Mutating a minibinder against a DUF177 domain-containing protein

The starting design was a 64-residue minibinder that laid its third strand alongside a strand of the target, a DUF177 domain-containing protein from a Bacillota bacterium. All structures and outcomes here were computed rather than measured, and real binding may differ.

Target sequence: MNIDITRLKHGIMSSISLDENLDTTNVDLNNTGILDLKDIKIIGNITKDNMDNYMLDVKLSGIMVLPCSITLKPVDYEFSTEILGNIEEMLEEINEIHKKTENTIDIFPIIWENILMEIPIKVTSLDALNENISGDGWRLVTEDEEVKECNAFDKLKDLL

Starting binder sequence: HSGYTFEIIEIEEVGKGLYRATVLVRTKKRIFILTGPFSPSKYSSKKFLKKVDKVAEELEKAFN

Binder I31, I33 and T35 made backbone hydrogen bonds to target L126, T124 and K122, while the intervening F32 and L34 rested on the target's hydrophobic surface. Binder residues 39 to 44, running from that strand into the helix, sat by target M90, E93 and E113. The helix continued past target M117 and I121 toward W138.

1. The first candidate was Y43->K, near the start of the binder helix, where the tyrosine lay against target M90 and made a backbone hydrogen bond to E93. The predicted consequence for complex formation was a loss. The lysine bonded to the backbone of target L84 but kept neither original contact, suggesting that a flexible, charged chain was a poor substitute for the ring.

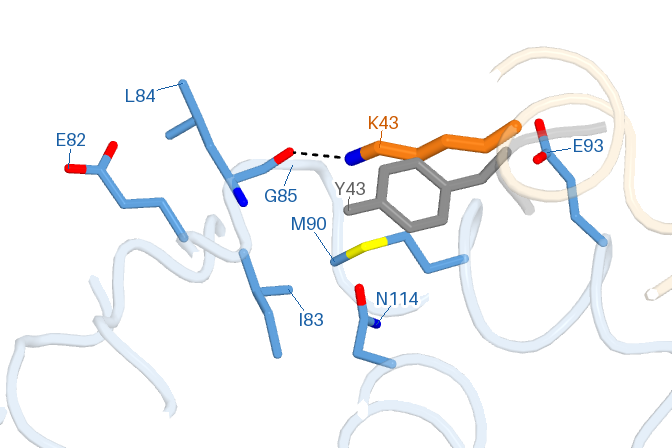
Y43->K near target L84, M90 and E93, with the old side chain gray, the new one orange and target residues blue. In every panel, a dashed line is a polar contact in that particular model; some don't hold up in repeat predictions, and the text doesn't count them.

2. F32->P changed a residue in the binder's pairing strand that contacted target V123, S125 and L140. With proline in place, the binder was predicted to bind far worse, and it could not be placed reliably on the target. Proline probably both removed the aromatic packing and distorted the strand.

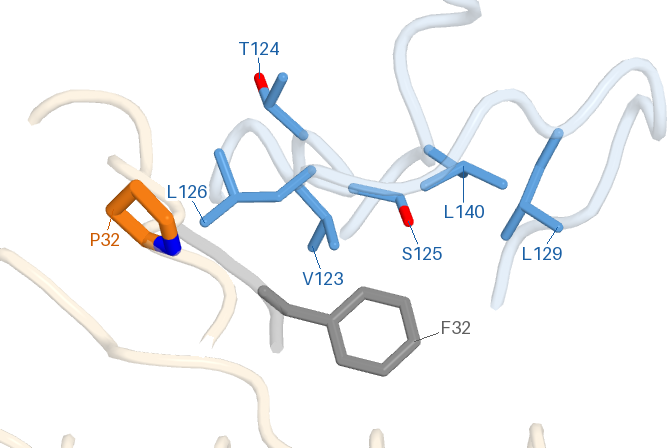
F32->P, with the variant laid onto the earlier pose, beside target V123, S125 and L140.

3. R30->V and I33->T came together. Binder R30, in a loop, formed a salt bridge with target D127 and touched L129, while I33 paired with T124 through its backbone. The two mutations yielded a looser binder in the model. T33 preserved the pairing, and V30 still touched D127 and L129, but without the salt bridge. That loss was a plausible cause, although neither mutation was tested alone.

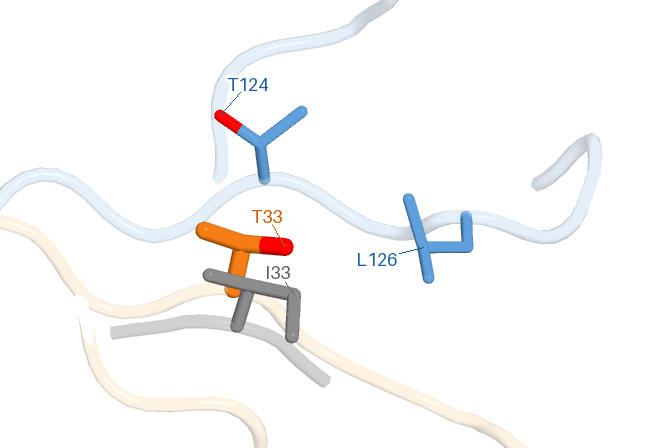
I33->T beside target T124 and L126.

4. K47->T shortened a binder helix residue that hydrogen-bonded to target T81, N114 and the backbone of E82. According to the prediction, this variant bound far worse than the running best. Threonine contacted only target M117, and binder S39 lost its bond to E113. A short, β-branched residue probably lacked the reach of lysine and suited the helix less well.

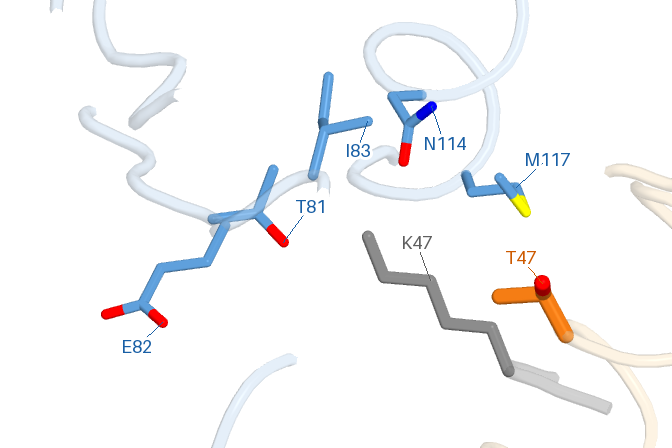
K47->T among target T81, E82, N114 and M117.

5. L34->Y and S39->Y both lay in the binder's third strand, where L34 nestled against target I121 and V123 and S39 hydrogen-bonded to E113. The pair was expected to weaken the complex greatly, and no trustworthy binding arrangement emerged. Either ring may have been too bulky, but their effects could not be separated.

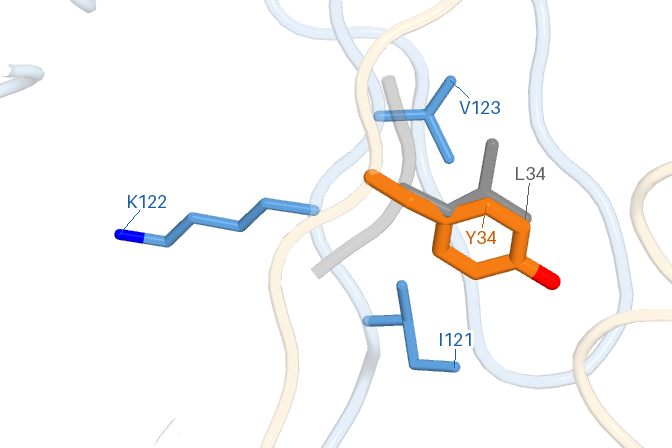
L34->Y beside target I121, K122 and V123.

6. V55->I enlarged a binder helix residue that touched target W138. The complex was predicted to form more readily, and this candidate became the running best. Isoleucine reached target I121 as well as W138, and binder E58 also settled against W138. The extra methylene probably filled spare room between the helix and this hydrophobic surface.

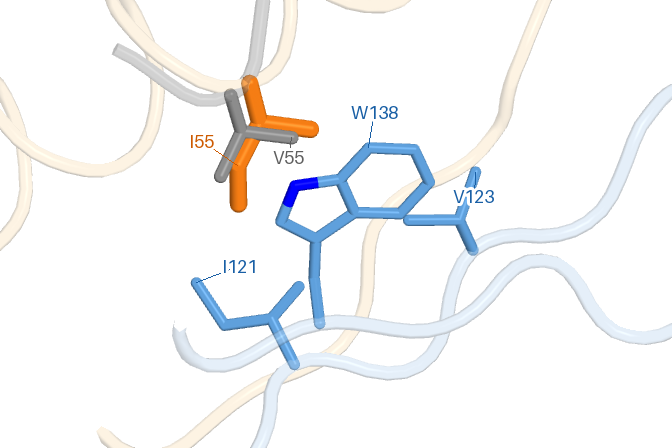
V55->I with target I121, V123 and W138.

7. S41->L altered the loop before the binder helix, where serine touched target E93 and hydrogen-bonded to E113. The computed effect on binding was a loss. Leucine contacted target E93 and I94 but gave up the hydrogen bond. A wholly nonpolar side chain may have been unwelcome so close to the target's glutamates.

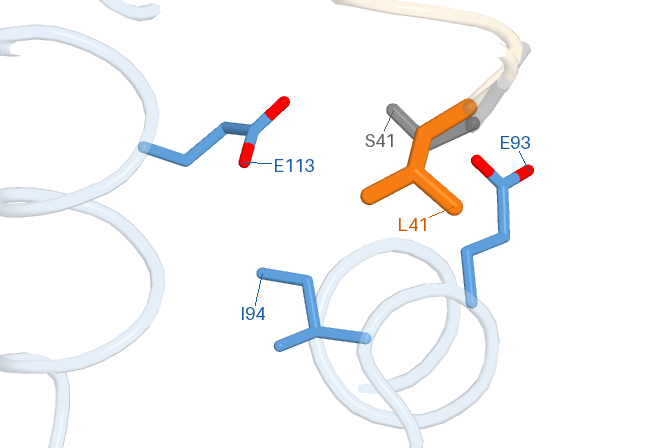
S41->L near target E93, I94 and E113.

8. K51->A and E58->F were made together in the binder helix. K51 bonded to the backbone of target M117 and lay along I121, while E58 both touched and hydrogen-bonded to W138. With these in place, the binder was predicted to bind far worse. Alanine only grazed target I121, phenylalanine lay against I133 and W138, and binder L18 and P37 lost contact with target L116. The new aromatic packing apparently could not offset the lost interactions, though neither mutation could be singled out.

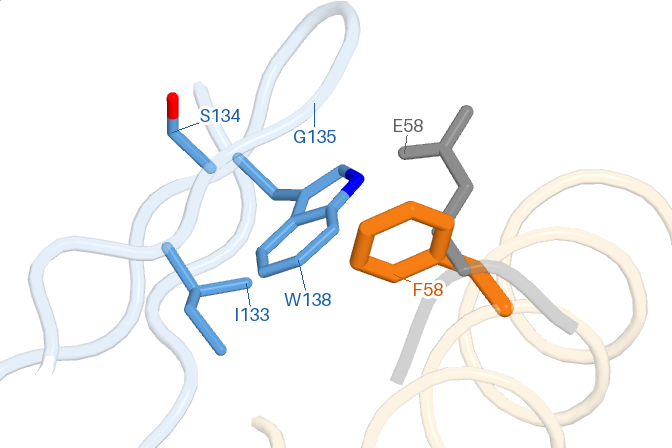
E58->F near target I133 and W138.

9. V14->Y and S41->K combined a position in the binder's first strand, which just brushed target N31, with the loop serine beside E93 and E113. They yielded a modelled binder about equivalent to the running best, which was retained. Y14 remained peripheral. K41 lost the bond to target E113 but contacted E93 and I94 and bonded to the E93 backbone. Unlike leucine, it may have offered enough polar compensation.

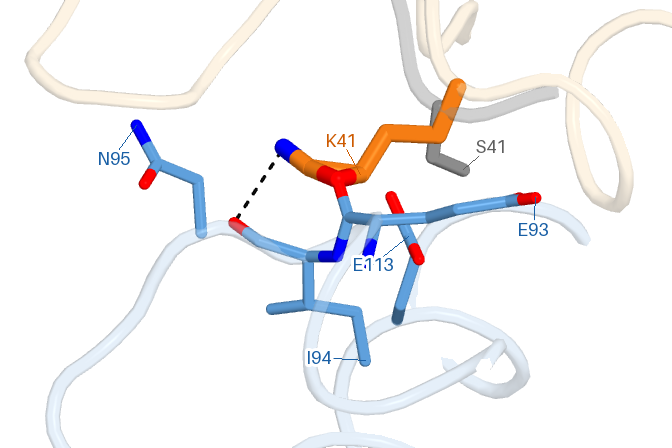
S41->K near target E93, I94 and E113.

10. P37->I and S41->T flanked the end of the binder's third strand. P37 contacted target L116, M117 and I119, and S41 again touched E93 and bonded to E113. According to the prediction, this variant bound better, and both mutations were carried forward. I37 touched only target I119, while T41 kept the E113 bond and reached I94. Binder K42 and Y43 now made backbone-to-backbone bonds with target E93. The gain may have come from this reseating of the start of the helix, but neither mutation could claim it alone.

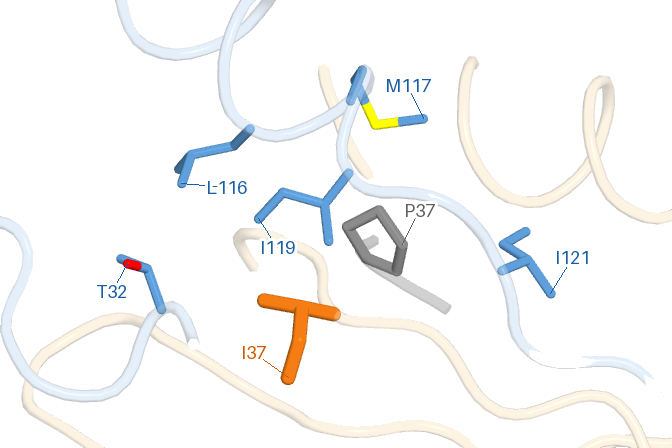
P37->I beside target L116, M117 and I119.

11. Y43->F removed the hydroxyl from a binder tyrosine that now lay among target M90, E93, I94, E113 and N114, hydrogen-bonding to N114 and the E93 backbone. The mutation was expected to weaken the complex greatly. Phenylalanine kept most of the packing but lost both the N114 bond and the E93 contacts. The site seemed to need a polar group on the ring as well as its bulk.

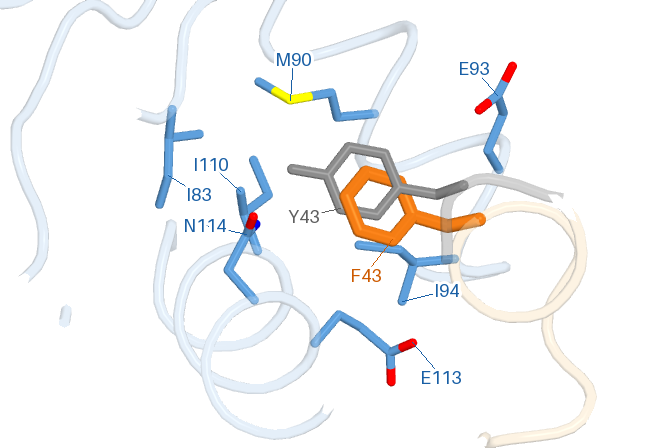
Y43->F among target M90, E93, I94, E113 and N114.

12. P40->S changed a binder loop residue that had no persistent contact with the target. The complex was predicted to form more readily, and the serine joined the running best. It made no steady contact either, and binder S44 lost its bond to target E113, so the contacts did not explain the gain. A more flexible loop might have let its neighbours settle.

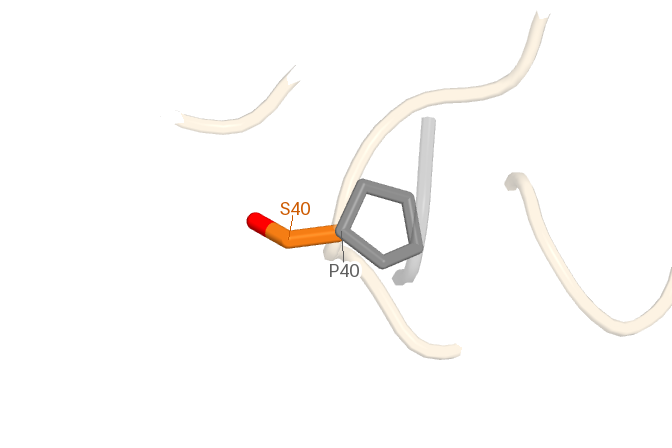
P40->S, with no target residue close enough to be drawn.

13. Y43->I and S44->M replaced adjacent binder helix residues: the tyrosine set among target M90, E93, I94, E113 and N114, and a serine that only skimmed E113 and M117. The predicted result was a large loss of binding. Neither new side chain held a steady contact, binder T41 lost its bond to target E113, and binder K46 lost a salt bridge to E93. Removing the tyrosine probably unseated this region, although methionine may have contributed.

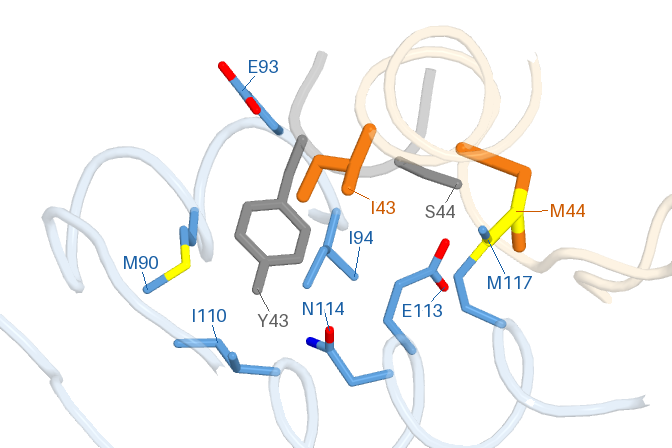
Y43->I and S44->M near target M90, E93, E113, N114 and M117.

14. Y43->H put a smaller, polar ring in place of the binder tyrosine that touched target M90 and I94 and bonded to N114 and E93. With histidine, the binder was predicted to bind worse. It made only a backbone hydrogen bond to target E93, and binder K42 and K46 lost their interactions with that glutamate. Histidine was probably too short to span the site, though the contacts left unclear why it cost less than phenylalanine.

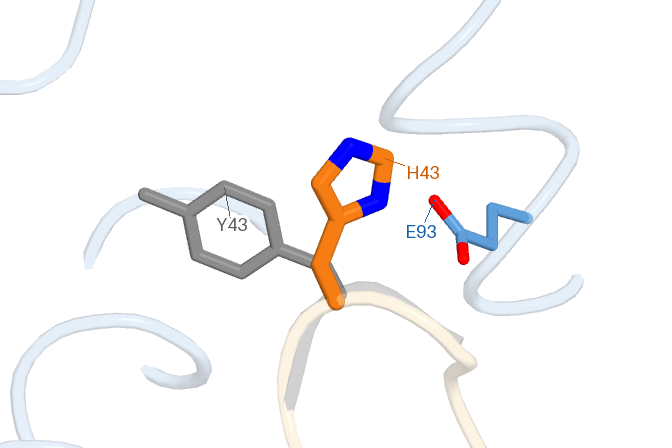
Y43->H near target E93, with the old binder laid onto the new pose.

15. K47->V revisited the binder lysine, which by now simply rested against target M117. The mutation yielded a far looser binder in the model. Valine touched M117 too, so the contacts offered no explanation. As with threonine, β-branching in the helix or loss of the long, positive side chain near an acidic surface may have been responsible.

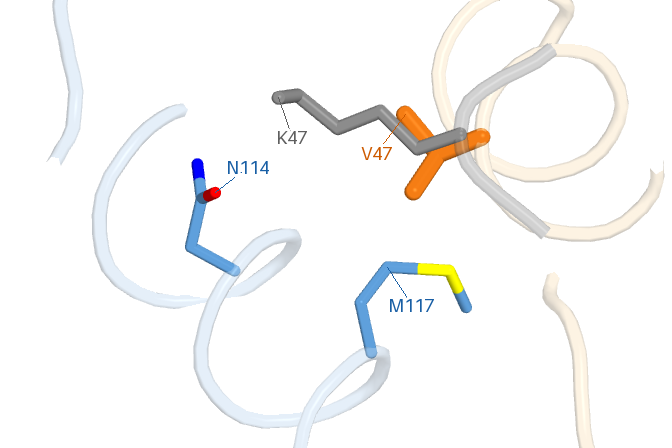
K47->V beside target N114 and M117.

16. V14->I enlarged the binder residue at the edge of the interface, in marginal contact with target N31. According to the prediction, this variant bound about as well as the running best, which stayed in place. Isoleucine also just brushed N31, consistent with a position that contributed little.

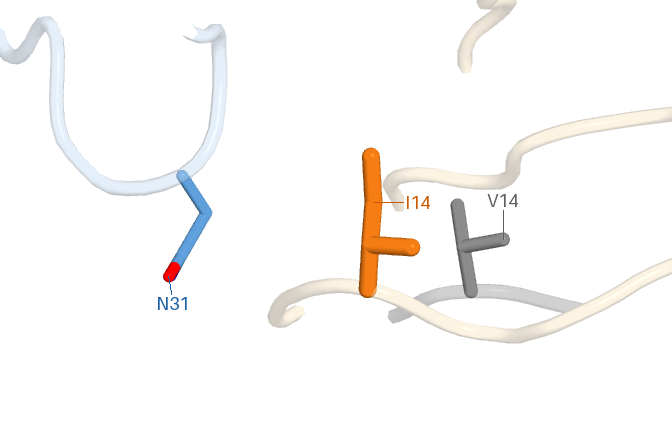
V14->I beside target N31.

The best design overall carried P37->I, P40->S, S41->T and V55->I. It was predicted to bind far better than the starting design, with a confidently modelled interface.

Final binder sequence: HSGYTFEIIEIEEVGKGLYRATVLVRTKKRIFILTGIFSSTKYSSKKFLKKVDKIAEELEKAFN

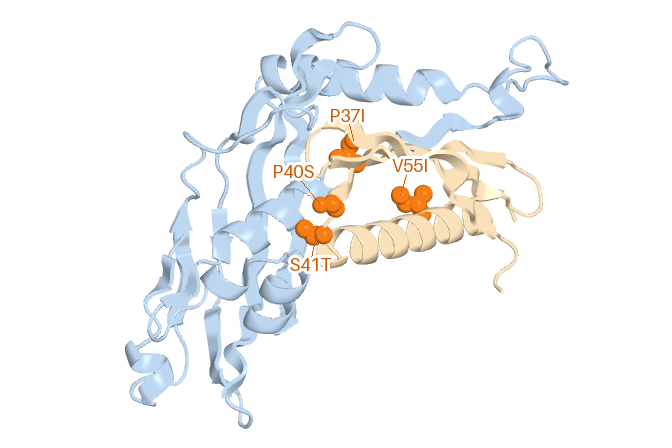
The whole final complex, with the target pale blue, the binder pale orange and the side chains that differ from the start as orange spheres.

For this target, the predictions favored an intact binder strand, with I31, I33 and T35 pairing to target L126, T124 and K122. Hydrophobic binder residues F32, L34, F48, I55 and L59 covered the surface around target M117, I121 and V123, and isoleucine suited position 55 better than valine. At the start of the helix, the model preferred tyrosine at 43 over every alternative tried, probably because it both packed on target M90 and I94 and bonded to N114. Small hydroxyl-bearing residues at binder 39 and 41 served target E113, and serine was preferred to proline at 40. Long, basic side chains appeared worth keeping at binder 30, 47 and 51, with the firmest evidence at 47, whereas position 14 seemed tolerant. The predictions argued against proline at 32, tyrosines at 34 and 39 together, leucine at 41 and short, β-branched residues at 47.